The surface our binder covers is a patchwork: the tip of the target's N-terminus, a short helix running into an exposed loop, and a few strands bearing aromatic and aliphatic side chains. It belongs to an ADP-ribosyl-(dinitrogen reductase) hydrolase from Pseudomonadota, and our sequence may be just one domain of that protein.

Here is the target: MKNLITSQSVLDHIWEKHQLRRVDVEECFLNHFESKYIEDDRTKNKTNPPTYWFISENHQSVRLKVACVFKDGHVYLKTAYPPNEVELSIYNNSK

And here is the starting binder, a nanobody of 121 residues: QVQLQESGGGLVQPGGSLRLSCAASGRTFSKYNPSWFRQAPGKEREFVAVAHGFGDITFYADSVQGRFTVSRDDAKNTVYLQMNSLKPEDTAVYYCAIRARDSSGRPVTYWGQGTQVTVSS

Predicted structure:
């Protein structure tokens, strides 16, 4: 999946904090069965390009939040981790 | 409930090209991520390509990267796979798929019936 861009610093972070690897993120994109992405548009956290996130699962059915930016036909990973109940509620209730 | 119908398969020589189509009924592609999978005899079904509905993002298996192009036409409820520089190892039944929720809310994959692609001299 060459269009998924993962910097070494991001990969090191998700490994250190959550024991996640690039393959877990790839699987989340493949298992994302709807095109539902939520923009992180909070004033303190706004980015350019905007940051989007979604909830999916890896091939071991581990539920994961993936945050990324979209630019020029590429997807840049910002972070990934297991969502909390608030994040799950926001995702499930959004359209 | 969604029905997927693939077309465009056939016999082609190595180095040739084919274009597959997958038409959907019952649901629109606009909120989904239609994908292509393939299955060669004696092997497990494998991912080929996906066209995300958001951001016009596409992903490919490494084995087809640079040779295949997935595209979608949401107005026609159709996804395409342009296959160039075909090799004998691309010989398989090609399936169109979407993942969605069934009537009880459970994630499921809906598959088409498949179209045969054979690359042989």
């Amino acid at each position: 999946m060459k269009n998924l861009i993962t910097s070494q610093s991001v990969l090191d972070h998700i490994w250190e904090k959550h024991q996640l690897r690039r393959v877990d993120v790839e699987e989340c994109f493949l298992n994302h069965f709807e095109s539902k992405y939520i923009e992180d548009d909070r004033t303190k956290n706004k980015t350019n390009p905007p940051t989007y996130w979604f909830i999916s699962e890896n091939h071991q059915s581990v539920r994961l939040k993936v945050a990324c930016v979209f630019k020029d036909g590429h997807v840049y990973l910002k972070t990934a981790y297991p969502p909390n109940e608030v994040e799950l509620s926001i995702y499930n209730n959004s359209k | 409930q969604v029905q997927l119908q693939e077309s465009g398969g056939g016999l082609v020589q190595p180095g040739g090209s084919l274009r597959l189509s997958c038409a959907a009924s019952g649901r629109t592609f606009s909120k989904y991520n239609p994908s292509w999978f393939r299955q060669a005899p004696g092997k497990e079904r494998e991912f080929v390509a996906v066209a995300h509905g958001f951001g016009d993002i596409t992903f490919y298996a490494d084995s087809v990267q640079g040779r295949f192009t997935v595209s979608r036409d949401d107005a026609k409820n159709t996804v395409y796979l342009q296959m160039n520089s075909l090799k004998p190892e691309d010989t398989a039944v090609y399936y169109c798929a979407i993942r969605a929720r069934d009537s009880s809310g459970r994630p499921v994959t809906y598959w088409g019936q498949g179209t045969q692609v054979t690359v042989s001299s």

Every structure and outcome here is a model's prediction, and none is a laboratory measurement. Numbering runs straight along each chain, with no antibody scheme.

At the outset, the binder's CDR1 lies along the target's loop from His32 to Ser35. CDR2 spans the strands and the N-terminus, CDR3 gathers around the target's Phe33, and the framework reaches the target's Met1, Lys2 and Leu30. Each step edits the baseline, meaning the best design so far, and is compared with it.

We begin with Tyr32→Val in CDR1, plus Arg99→Ser and Arg101→His in CDR3. Provided these edits are present, the binder's hold is predicted to loosen. Val32 only grazes the target's loop, where tyrosine lay against Glu34 and hydrogen-bonded through its backbone to Ser35. Ser99 keeps the target's Phe33 but loses Asn31. His101 trades Phe33 for hydrogen bonds to Glu34, which apparently do not make up the difference.

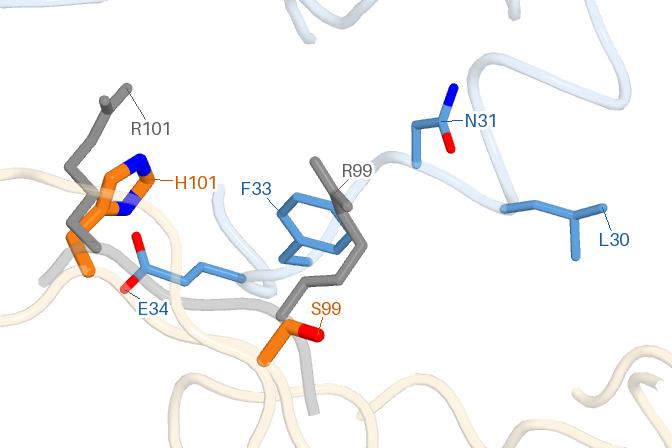
Arg99→Ser and Arg101→His near the target's Asn31, Phe33 and Glu34, with old side chains gray, new ones orange and target residues blue. Each close-up shows one of several predicted models, with close polar atoms joined by dashes; the text goes by what most predictions agree on, which may be fewer bonds.

Next come Tyr32→Ala and, in CDR2, Gly53→Arg and Ile57→Phe. Judged against the baseline, this variant's predicted hold is far looser. The backbone bonds to the target's Ser35 survive, but Ala32 gives up Glu34, and Phe57 meets the target's Phe70 and Val75 without isoleucine's contact with Gly73. The binder's Arg99 even gains a salt bridge to the target's Glu57, so the contacts hardly explain so large a drop.

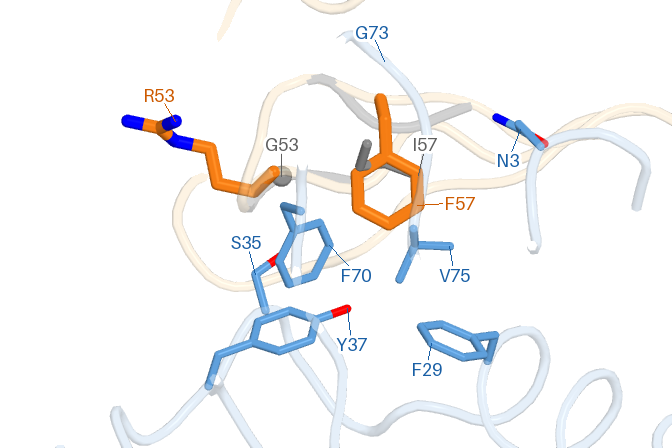
Ile57→Phe and Gly53→Arg with the target's Ser35, Phe70, Gly73 and Val75.

If the binder takes Lys31→Arg in CDR1, along with Ile57→Phe and Arg101→Leu, it is expected to bind less strongly. Arg31 preserves the backbone bond to the target's Ser35, and Leu101 still touches Phe33. Phe57 again misses Gly73. Nearby, the binder's Phe59 leaves the target's Leu4, and framework Asp62 loses its hydrogen bond to Met1, which suggests a disturbed fit at the N-terminus.

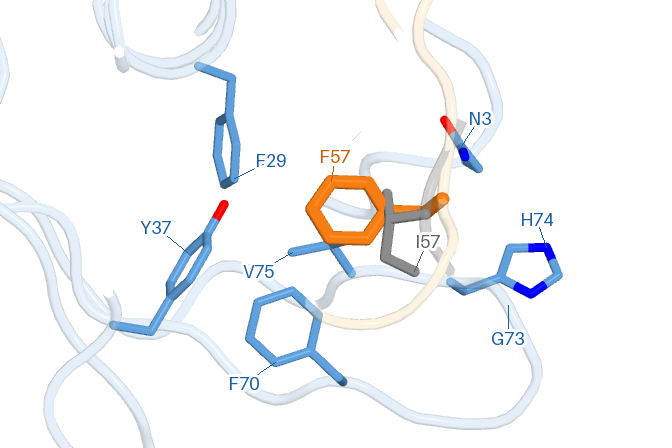
Ile57→Phe beside the target's Phe70, Gly73 and Val75.

Now take Tyr32→Leu, Phe59→Tyr in CDR2, and Arg99→Thr. With these present, the modelled hold loosens sharply. The binder's Phe59 normally nestles among the target's Met1, Asn3, Leu4, Phe29 and Val75. Tyrosine loses Leu4 and Val75, perhaps because its hydroxyl suits that greasy spot poorly. But Leu32 also just brushes the target's loop and Thr99 loses Asn31, so we cannot single out a cause.

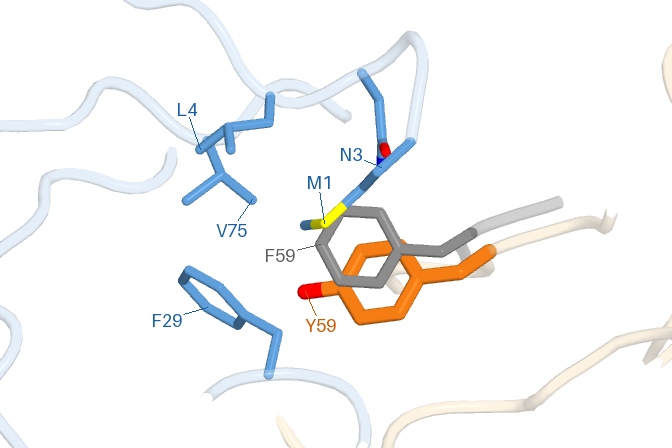
Phe59→Tyr among the target's Met1, Asn3, Leu4, Phe29 and Val75.

This step combines Ile57→Asp and Thr58→Ser in CDR2 with Pro107→Asp in CDR3. Against the baseline, the predicted hold is much looser, and the model cannot place the binder reliably. Ile57 had rested on the target's Phe70 and Val75, and Pro107 on Phe33. Burying carboxylates against such nonpolar groups would plausibly be costly.

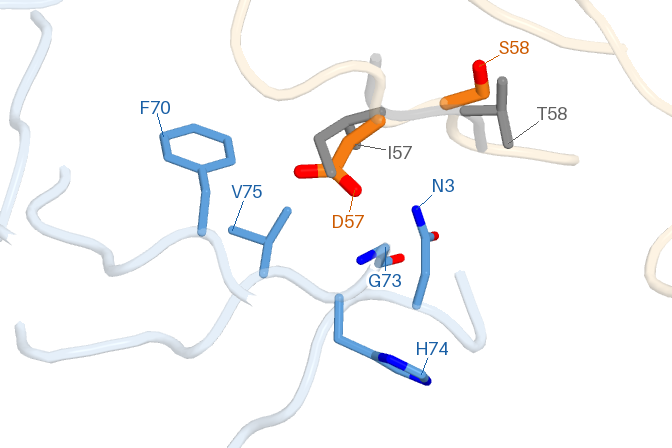
Ile57→Asp and Thr58→Ser near the target's Asn3, Phe70 and Val75.

If we make Phe54→Val and Ile57→Ser in CDR2, together with Arg99→Leu, binding is predicted to be far weaker. Again no dependable pose emerges. The binder's Phe54 had lain against the target's Tyr37, Tyr52 and Phe70, so shrinking both it and Ile57 probably strips much of the cover from the strands.

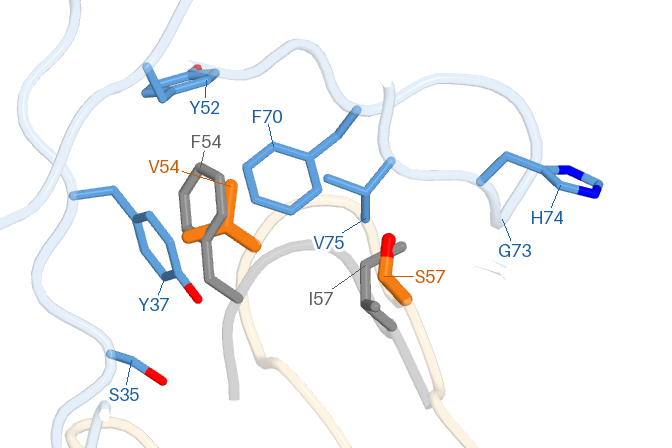
Phe54→Val and Ile57→Ser facing the target's Tyr37, Tyr52, Phe70 and Val75.

Provided Tyr32→Ser, Ile57→Gln and Arg99→Trp are present, the computed hold loosens greatly. There are new contacts: Gln57 hydrogen-bonds to the target's Asn3, and Trp99 reaches Glu34. Yet the backbone bonds from binder positions 32 and 53 to the target's Ser35 disappear, as do Phe59's contact with Leu4 and Asp62's bond to Met1.

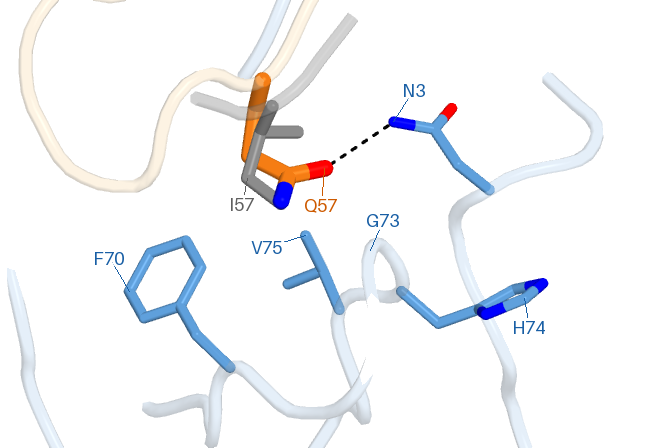
Ile57→Gln with the target's Asn3, Phe70 and Val75.

Consider Asn33→Arg on its own, in CDR1. Judged against the baseline, its predicted hold is looser. Asparagine hydrogen-bonds to both the target's His32 backbone and Ser35. Arginine keeps the His32 bond and leans on His32 and Phe33, but lets go of Ser35, as do the backbones of the binder's Tyr32 and Gly53. The longer side chain seems to unsettle its neighbours.

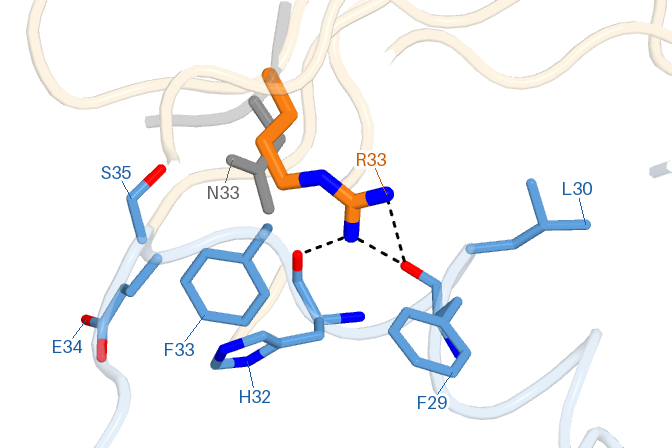
Asn33→Arg against the target's His32, Phe33, Glu34 and Ser35.

If the only edit is Ile57→Trp, the binder is expected to bind much less strongly. Tryptophan still touches the target's Phe70 and Val75, but not Gly73, and once more Phe59 loses Leu4 and Asp62 loses Met1. This time one edit is responsible. Being hydrophobic is apparently not enough here, and the bulky ring may displace the adjoining part of the binder.

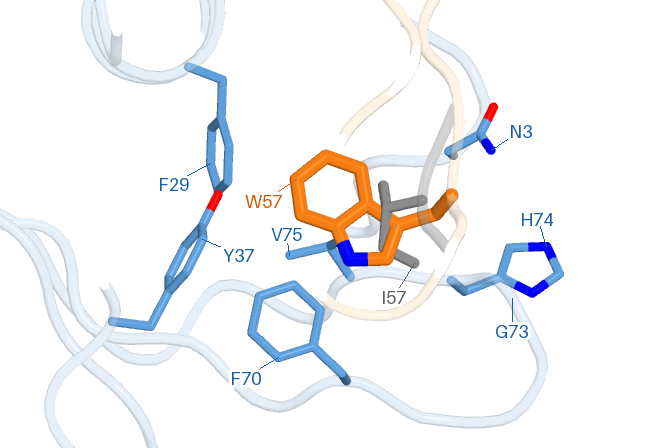
Ile57→Trp beside the target's Phe70, Gly73 and Val75.

With Phe59→Ala alone, the predicted hold loosens. Alanine retains the target's Met1 but cannot reach Asn3, Leu4, Phe29 or Val75, and Asp62's bond to Met1 goes too. The ring appears to earn its place by bridging the N-terminus, helix and strand.

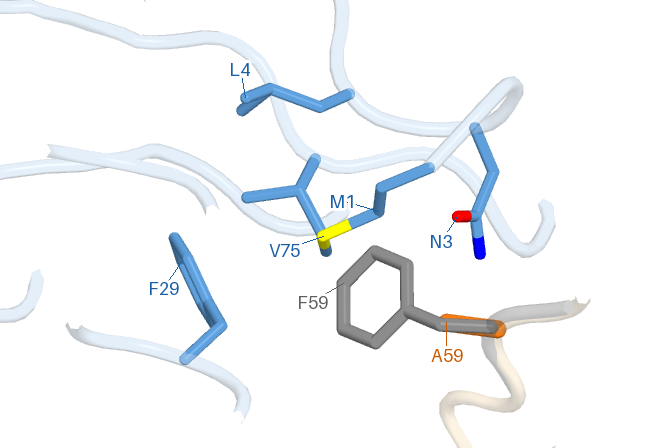
Phe59→Ala among the target's Met1, Asn3, Leu4, Phe29 and Val75.

We turn to Phe54→Val, Thr58→Pro and Arg99→Tyr. Compared with the baseline, the modelled hold is far looser, and the binder's position is uncertain. Valine removes the ring that met the target's aromatic cluster. Proline lacks an amide hydrogen and restricts the backbone, which could disrupt the bond that Thr58's backbone made to the target's Asn3.

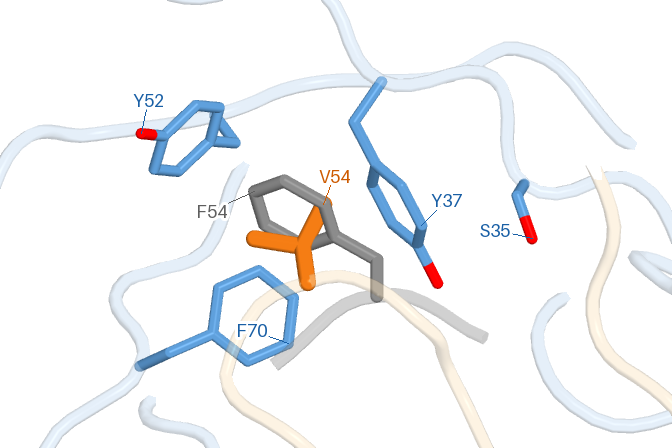
Phe54→Val facing the target's Tyr37, Tyr52 and Phe70.

If the binder receives Asn33→Arg, Gly53→Asn and Phe59→Gly, it is predicted to bind far less strongly. No trustworthy pose is available to inspect. Still, this joins an edit that was unfavorable alone to the removal of Phe59's ring, so the binder probably suffers at both the target's loop and its N-terminus.

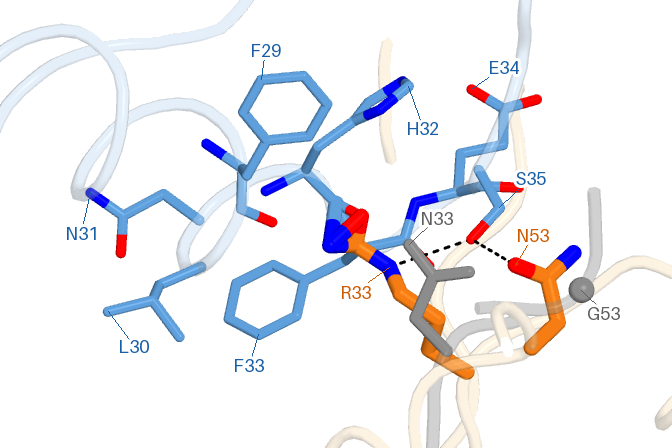
Asn33→Arg and Gly53→Asn along the target's loop from His32 to Ser35.

Provided Gly55→Arg is present in CDR2, the binder's hold is predicted to tighten. Glycine made no steady contact. Arginine hydrogen-bonds to the target's Tyr52 and lies against both that ring and Phe70. Its long stem and flat, hydrogen-donating tip seem well matched to these aromatics, and no existing contact residue is sacrificed. Arg55 joins the baseline.

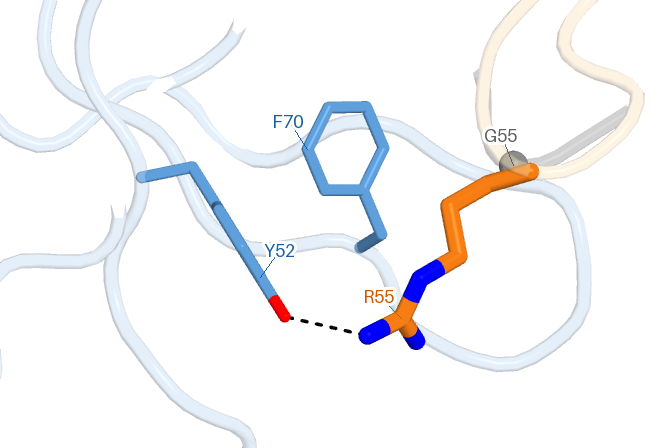
Gly55→Arg with the target's Tyr52 and Phe70.

On that baseline we try Tyr32→Arg, His52→Lys in CDR2, and Thr109→Asn in CDR3. By comparison, the predicted hold is firmer. Arg32 loses the backbone bond to the target's Ser35 and only skims the loop. Lys52 keeps histidine's bond to the target's Phe29 backbone but drops the one to Tyr37, and position 109 makes no steady contact either way. The binder's Asn33 releases Ser35, while Lys31 adds a bond to it and Arg99 forms a salt bridge with the target's Glu57. These mixed changes do not clearly explain the gain, but all three edits carry forward.

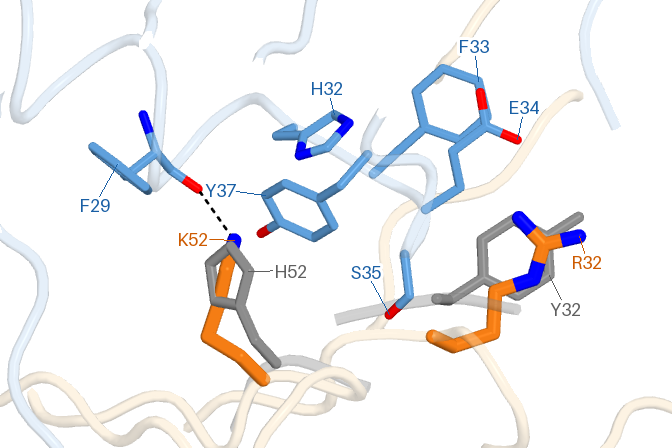
His52→Lys and Tyr32→Arg near the target's Phe29, Phe33, Ser35 and Tyr37.

If we apply just Thr58→Ser, the binder is expected to bind less strongly. The backbone bond to the target's Asn3 remains, so the contacts offer no explanation. Threonine's branched side chain may help keep this stretch extended.

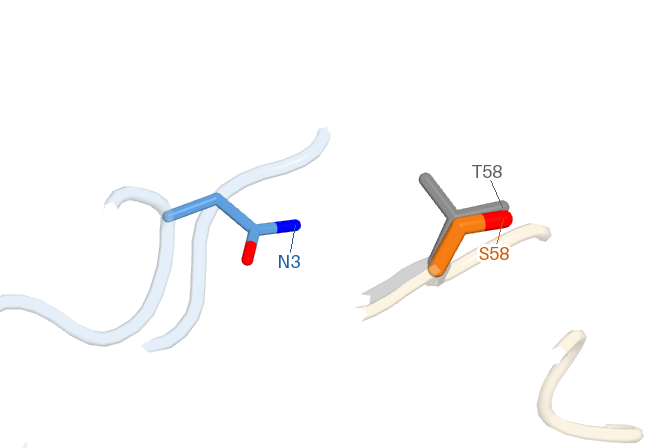
Thr58→Ser beside the target's Asn3.

With Thr58→Val, Phe59→Arg and Arg101→Gln present, the computed hold loosens drastically, and the model finds no convincing placement. A charge at binder position 59 would face the target's Leu4, Phe29 and Val75, a likely mismatch, although the other edits may contribute.

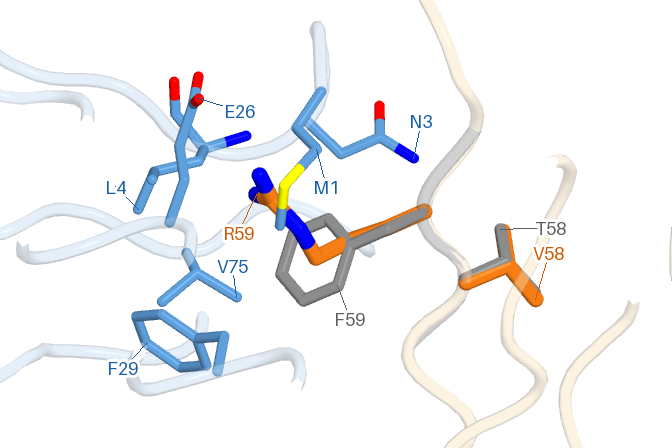
Phe59→Arg and Thr58→Val, overlaid on the baseline's pose, near the target's Asn3, Leu4, Phe29 and Val75.

Now we have Lys31→Ser, Ile57→Lys and Phe59→Trp. Judged against the baseline, the predicted hold is much looser, again without a reliable pose. Lys31 bonded to the target through its backbone, which serine could also do. The likelier trouble is a charge against the target's Phe70 and Val75, or an oversized ring near Leu4.

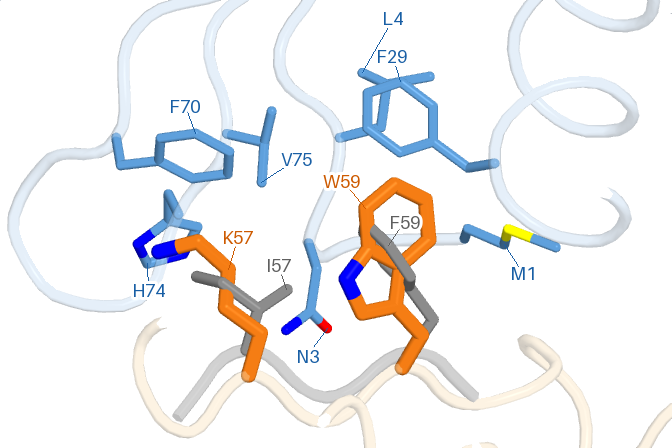
Phe59→Trp and Ile57→Lys near the target's Leu4, Phe29, Phe70 and Val75.

If the binder is edited by Gly53→Ala, Phe54→Tyr and Pro107→Val, it is predicted to bind more strongly. Ala53 gives up the backbone bond to the target's Ser35. Tyr54 stays against the target's Tyr37 and Phe70 but leaves Tyr52, which Arg55 still hydrogen-bonds. Val107 takes over proline's contact with Phe33. The aromatic and nonpolar character is preserved, though the contacts do not reveal which edit helps or why. All three are kept.

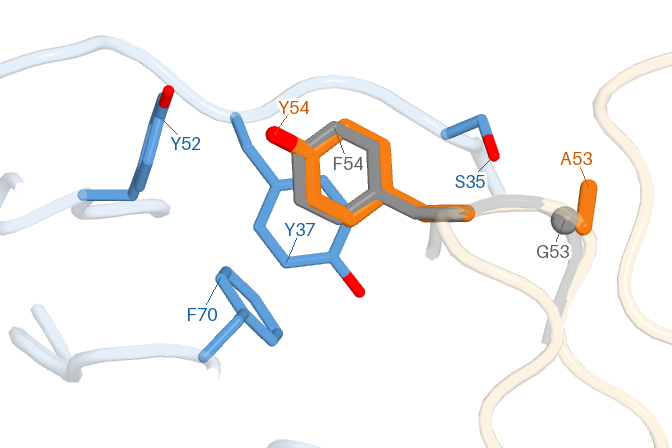
Phe54→Tyr and Gly53→Ala with the target's Ser35, Tyr37, Tyr52 and Phe70.

That gives us the best design overall, carrying Tyr32→Arg, His52→Lys, Gly53→Ala, Phe54→Tyr, Gly55→Arg, Pro107→Val and Thr109→Asn. Its predicted binding is far better than the starting design's, and the model is confident of its interface.

Its sequence is: QVQLQESGGGLVQPGGSLRLSCAASGRTFSKRNPSWFRQAPGKEREFVAVAKAYRDITFYADSVQGRFTVSRDDAKNTVYLQMNSLKPEDTAVYYCAIRARDSSGRVVNYWGQGTQVTVSS

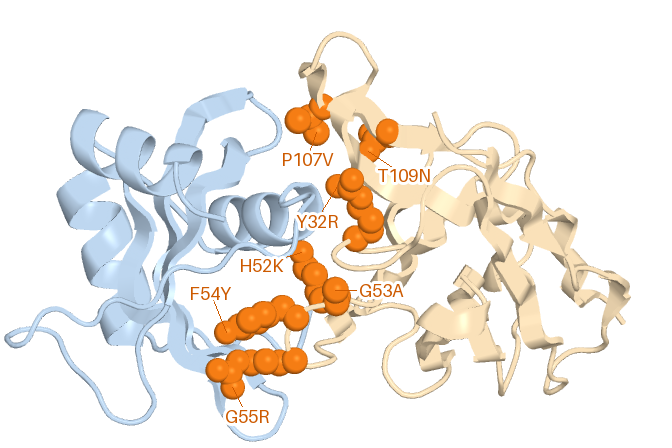
The whole final complex, with the target pale blue, the binder pale orange and side chains that differ from the start as orange spheres.

So what does this target want? The predictions favor an interface centered on CDR2. They favor phenylalanine at binder position 59, between the target's N-terminus, Phe29 and Val75, and compact, nonpolar isoleucine at 57, against Phe70 and Val75. Between them, threonine is preferred at 58, where the backbone bonds to the target's Asn3. An aromatic ring at 54 and arginine at 55 cover the target's Tyr37, Tyr52 and Phe70, and that arginine is the only gain traced to a single edit.

Around this core, the favored design uses Asn33 and Lys52 to hydrogen-bond the target's backbone. Its Arg99 reaches the target's Asn31 and Glu57, and joins Arg101 and Val107 around Phe33, while the framework holds the target's Met1, Lys2 and Leu30. The bonds to the target's Ser35 look dispensable, since the final design does without them.

The predictions argue against bulky rings at binder position 57, trimming 58 or 59, and arginine at 33. More tentatively, since these edits came in groups, they discourage polar or charged residues at 57 and 59, losing the ring at 54, and replacing Arg99.